Side-chain swaps in a nanobody against a mycobacterial DUF2384 protein

The nanobody covers a surface formed by short helical stretches and adjoining loops of the DUF2384 domain-containing protein from Mycobacteroides chelonae. This surface combines nonpolar side chains, exposed backbone and a cluster of acidic residues. All structures and outcomes here are computed, and none has been confirmed by experiment.

Target sequence: MASGAVDAEPSLDPREVVMAQARMILGDPLAALVNGSLSEPADSGQRDVQFMRSSVALAAFRLVAERNGEGLAKNWLISANGMADEAPVDLLYQGRYSDVMAAAETLVLSQ

Starting nanobody sequence: QVQLQESGGGLVQPGGSLRLSCAASGTFNRRRALGWYRQAPGKERELVASITFRGVAIYAESVEGRFTISRDNVKNTLYLQMNSLKPEDTAMYYCRDILDTSWGQGTQVTVSS

Numbering is sequential along each chain and follows no antibody scheme. Every swap is made in the binder, and each variant is compared with the parent, the best design up to that point.

The predicted affinity class for S50R is severely compromised. Binder S50, in CDR2, only grazes target L33, and the arginine variant yields no reliable model of the complex. The likely inference is that a long, charged side chain lacks room beside this leucine. The starting design remains the parent.

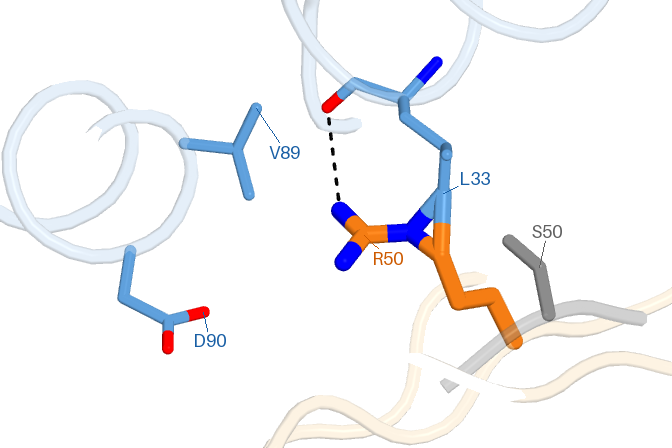
S50R near target L33, V89 and D90, with the old side chain in gray, the new one in orange and target residues in blue. Dashes in these pictures mark polar contacts in a single prediction; only those that persist from model to model count as bonds in the text.

The Y59G variant's predicted affinity for the target is maintained. Tyrosine and glycine at this CDR2 position both make only glancing contact with target L38, so the ring appears to contribute little. Binder I58 gains contact with L38, and binder E61 with target S39, without a net benefit. The swap is not kept.

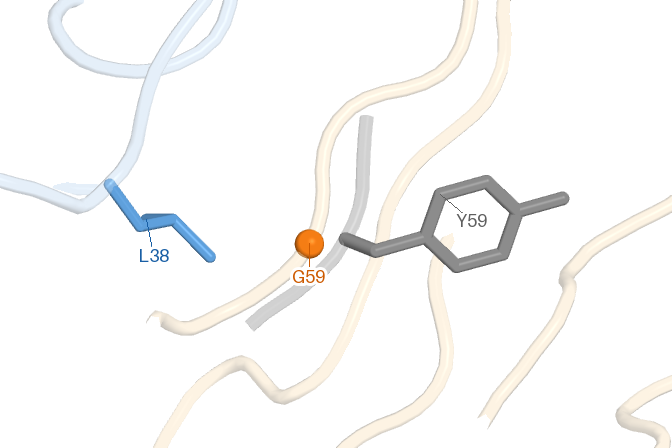
Y59G beside target L38.

The computed verdict on Y59M is that it is inconsequential. Methionine also just brushes target L38, and binder I58 again picks up that leucine. With aromatic, flexible and absent side chains faring alike, position 59 seems peripheral, and the parent keeps its tyrosine.

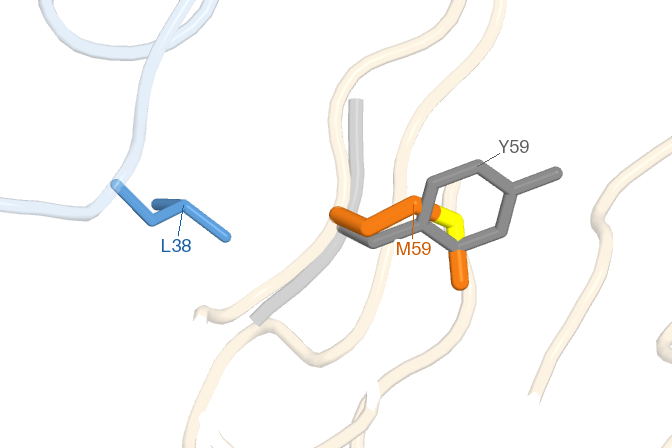
Y59M beside target L38.

The A33L variant shows much poorer predicted binding. Binder A33, in CDR1, rests against target I78, and their backbones share a hydrogen bond. With leucine, no dependable complex is obtained. Backbone pairing brings the chains close, which probably leaves little space beyond a methyl group.

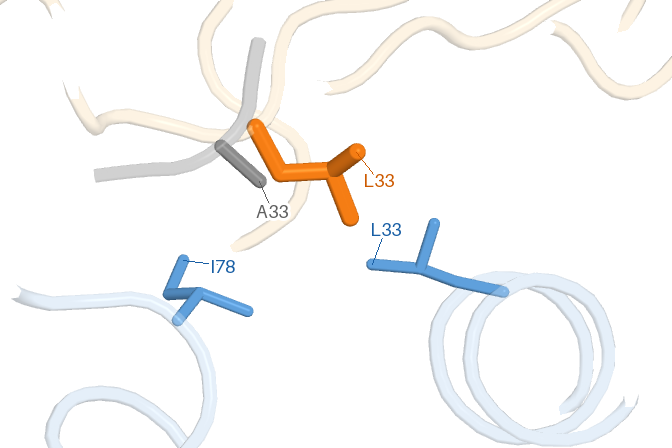
A33L in the binder, with target L33 and I78.

F53N weakens predicted binding. The CDR2 phenylalanine lies against target A80 and D85, whereas asparagine only skims target A80, A87 and D90. Binder T52 gains contact with target Y93, but binder R32 loses its packing against target I78, and binder A33 its backbone bond to the same residue. The broad ring may therefore both cover the target loop and help keep CDR1 seated.

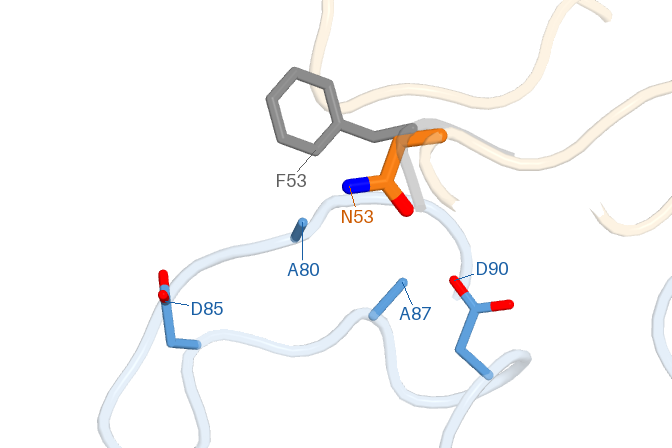
F53N among target A80, D85, A87 and D90.

The R54Y variant's affinity is estimated to be lower than the parent's. Binder R54, in CDR2, forms a salt bridge with target E86, donates a hydrogen bond to the backbone of target A84 and lies against target D90. The tyrosine variant cannot be placed with confidence. A neutral ring cannot form the salt bridge, suggesting that this acidic patch prefers a positive partner.

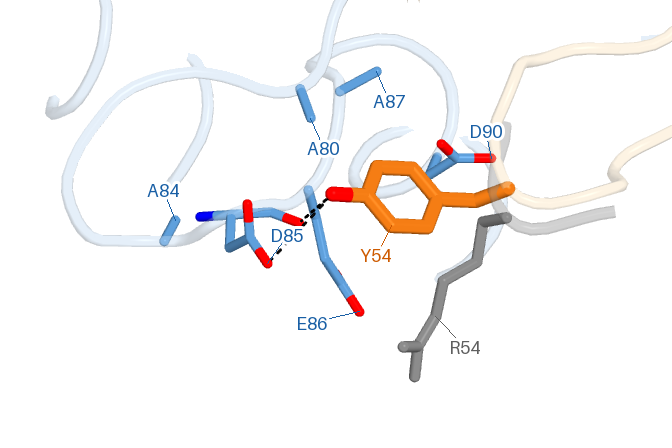
R54Y with target A80, A84, D85, E86, A87 and D90.

For A33T, the predicted affinity class is compromised. Threonine retains the packing and backbone bond with target I78, adds another hydrogen bond to that backbone and reaches target L33. Binder R54, however, loses its bond to target A84. Even modest extra bulk may shift the binder enough to cost more than the new contacts return, and alanine stays.

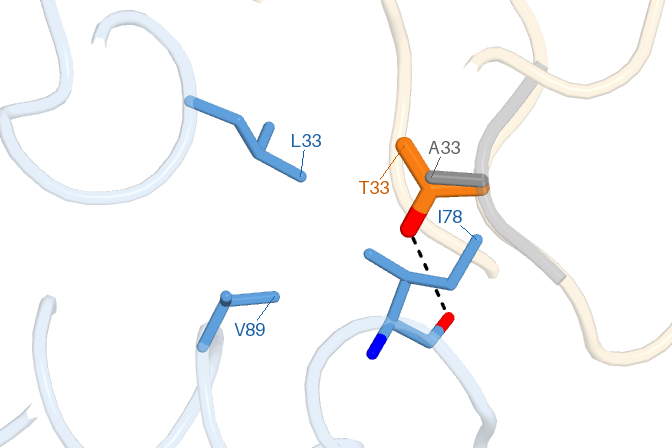
A33T with target L33, I78 and V89.

The R32E variant's predicted affinity decreases. Binder R32, in CDR1, hydrogen-bonds to target N75 and leans on target I78, while glutamate gives no trustworthy bound structure. A negative charge may be unwelcome near a largely nonpolar and acidic surface, although this swap alone cannot separate the arrival of glutamate from the loss of arginine.

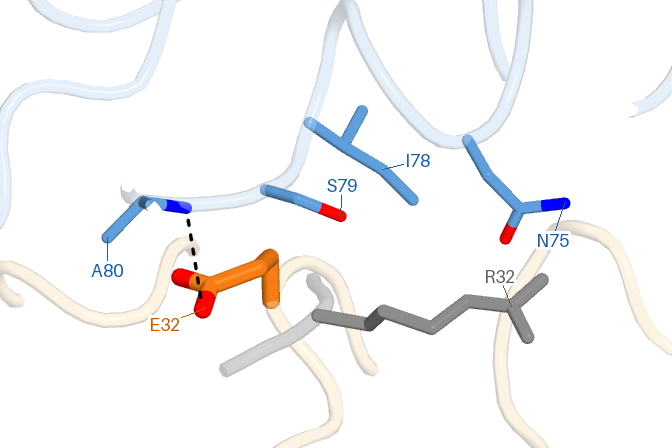
R32E near target N75, I78, S79 and A80.

The computed verdict on L99G is strongly detrimental. Binder L99, in CDR3, nestles against K74, N75 and I78 of a target helix, and with glycine the complex is no longer reliably modelled. Removing the side chain presumably uncovers nonpolar surface, and glycine may also loosen the loop.

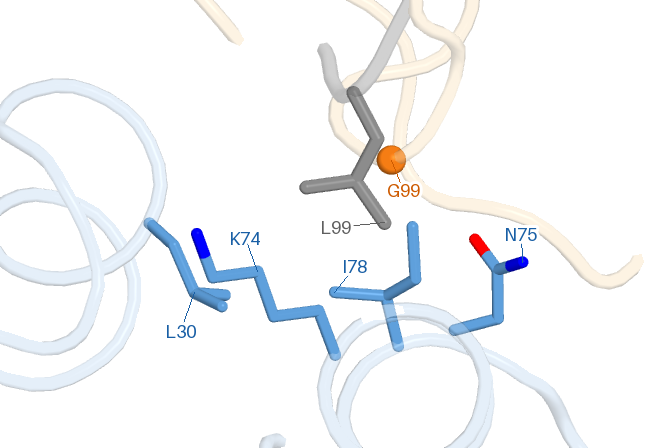
L99G with target L30, K74, N75 and I78.

The A33F variant shows far poorer predicted binding. Alanine's close fit against target I78 gives way to an uncertain binding mode. Threonine, leucine and phenylalanine all fare worse than alanine, consistent with a tight limit on size.

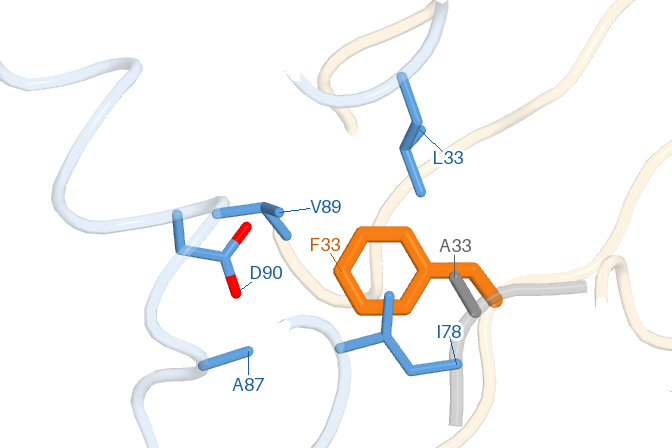
A33F with target L33, I78, A87, V89 and D90.

T52I sharply weakens predicted binding. Binder T52, in CDR2, touches target L33 and D90 and hydrogen-bonds to the aspartate. The isoleucine variant has no credible docked structure. Isoleucine keeps the branched shape but is larger and lacks the hydroxyl, so it may crowd the carboxylate while depriving it of a partner.

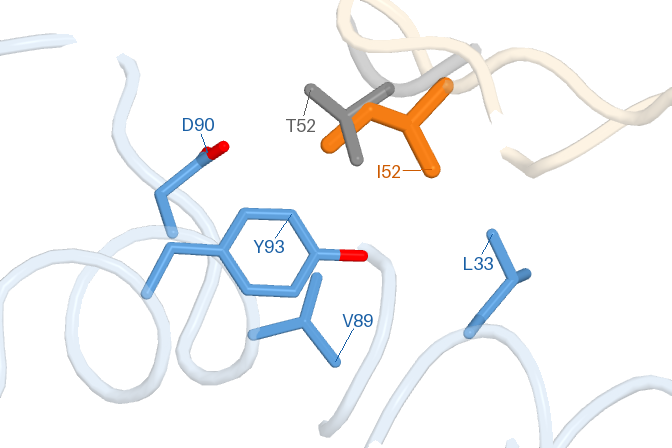
T52I with target L33, V89, D90 and Y93.

The R31K variant's affinity is estimated to be close to the parent's. Like the CDR1 arginine, lysine bonds backbone to backbone with target A80, lies against it and forms a salt bridge with target D85. It also adds packing against D85. Either long, positive side chain seems adequate, and the parent retains arginine.

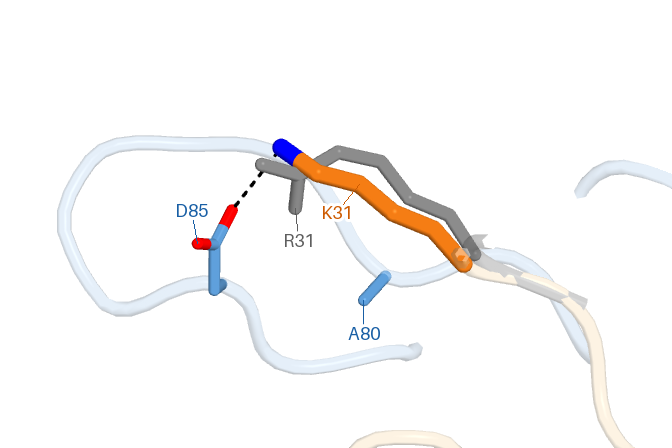
R31K with target A80 and D85.

The predicted affinity class for I58V is improved. Binder I58, in CDR2, contacts target A32, L33 and G36, and valine keeps these while adding target S37 and L38. Removing one carbon plausibly lets this part of the binder settle closer to the loop that follows the target helix. I58V becomes the parent.

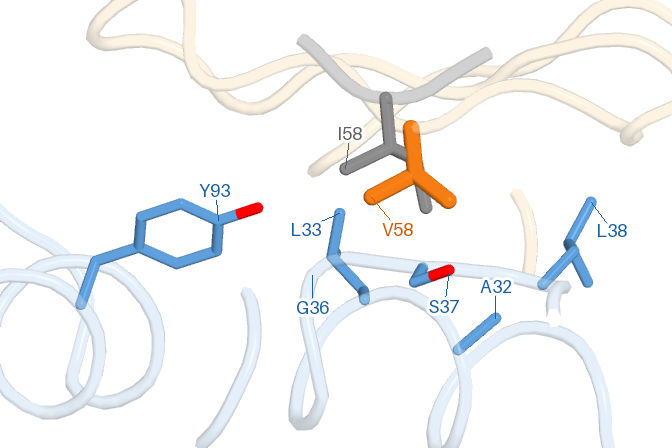
I58V with target A32, L33, G36, S37, L38 and Y93.

The I98Y variant's predicted affinity falls steeply. Binder I98, in CDR3, sits among target P29, L33 and I78, and tyrosine leaves the binder without a well-defined placement. A large ring with a polar tip is probably a poor match for this nonpolar cluster.

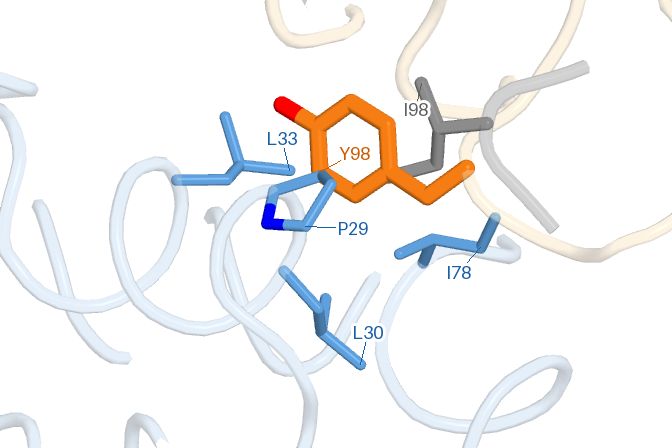
I98Y with target P29, L30, L33 and I78.

The computed verdict on R32S is strongly beneficial. Serine gives up arginine's hydrogen bond to target N75 and its packing against N75 and I78, and merely grazes target I78 and S79. Elsewhere, binder S50 settles against target L33 and binder T52 against target V89, while binder R54 gains a backbone hydrogen bond to target D90 and loses packing against target D85. The local contacts do not explain the gain, but a small, neutral residue may allow CDR2 to seat better. The earlier loss with glutamate now seems attributable to glutamate itself, since arginine is dispensable. R32S/I58V becomes the parent.

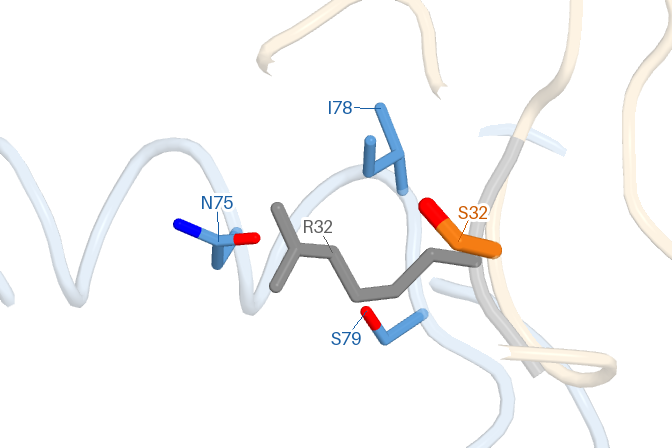
R32S near target N75, I78 and S79.

A33F, made on this parent, shows much poorer predicted binding. Alanine still packs and pairs backbones with target I78, and phenylalanine again produces no reliable complex. Shrinking the neighboring binder residue apparently does not make room for a ring.

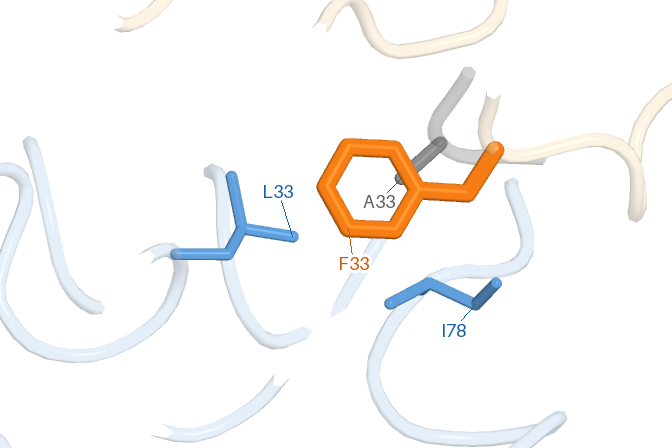
A33F on the R32S/I58V parent, with target L33 and I78.

I98N greatly weakens predicted binding. The isoleucine's contacts with target P29, L33 and I78 are replaced by no arrangement that can be trusted. Asparagine is close to isoleucine in size but polar, so together with tyrosine it suggests that this site needs a compact, nonpolar side chain.

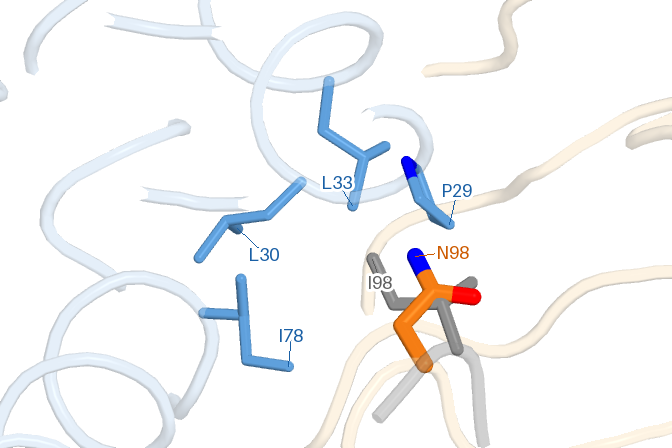
I98N with target P29, L30, L33 and I78.

The V56R variant's affinity is estimated to be higher than the parent's. Binder V56, in CDR2, contacts only target Y93. Arginine preserves that contact, forms a salt bridge with target D90 and hydrogen-bonds to the backbones of target L33 and V89. Binder N29 also gains a hydrogen bond to target S79. Binder T52 trades target V89 for L33, while binder S50 loses its packing against L33 and binder R54 its backbone bond to D90. Arginine's long stem and charged tip probably suit a site that offers an aromatic ring, a carboxylate and backbone carbonyls together. The swap is kept.

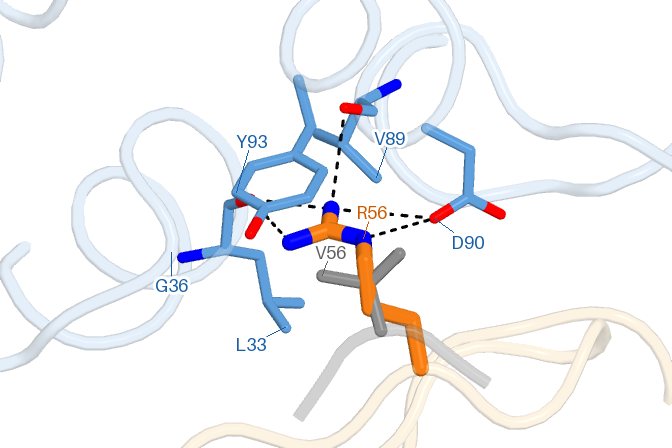
V56R with target L33, G36, V89, D90 and Y93.

The best design overall is R32S/V56R/I58V. Its interface is modelled with confidence, and it is predicted to bind far better than the starting nanobody.

Final nanobody sequence: QVQLQESGGGLVQPGGSLRLSCAASGTFNRRSALGWYRQAPGKERELVASITFRGRAVYAESVEGRFTISRDNVKNTLYLQMNSLKPEDTAMYYCRDILDTSWGQGTQVTVSS

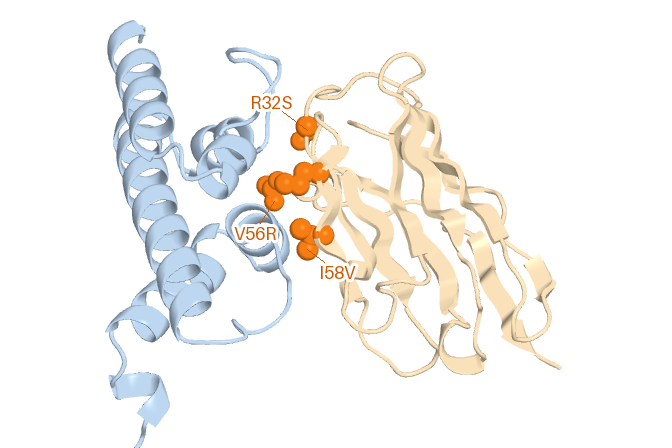
The final complex, with the target in pale blue, the binder in pale orange and the side chains that differ from the start as orange spheres.

The predictions favor a binder that fits closely against the target's nonpolar residues and offers positive charge to its acidic ones. Binder I98 and L99 supply aliphatic side chains to the surface around target P29 and I78, alanine at position 33 fits against I78, and valine at 58 covers target A32, L33 and the loop from G36 to L38. On the acidic side, arginine or lysine at binder position 31 pairs with target D85, arginine at 54 with E86, and arginine at 56 with D90. These are supported by the hydroxyl of binder T52 at D90 and the ring of binder F53 over A80 and D85. Binder position 32 does best with a small, neutral serine, while 59 tolerates very different residues. The predictions disfavor added bulk at binder position 33, arginine at 50, glutamate at 32, polar replacements at 98, and loss of the hydroxyl at 52, the ring at 53, the charge at 54 or the side chain at 99.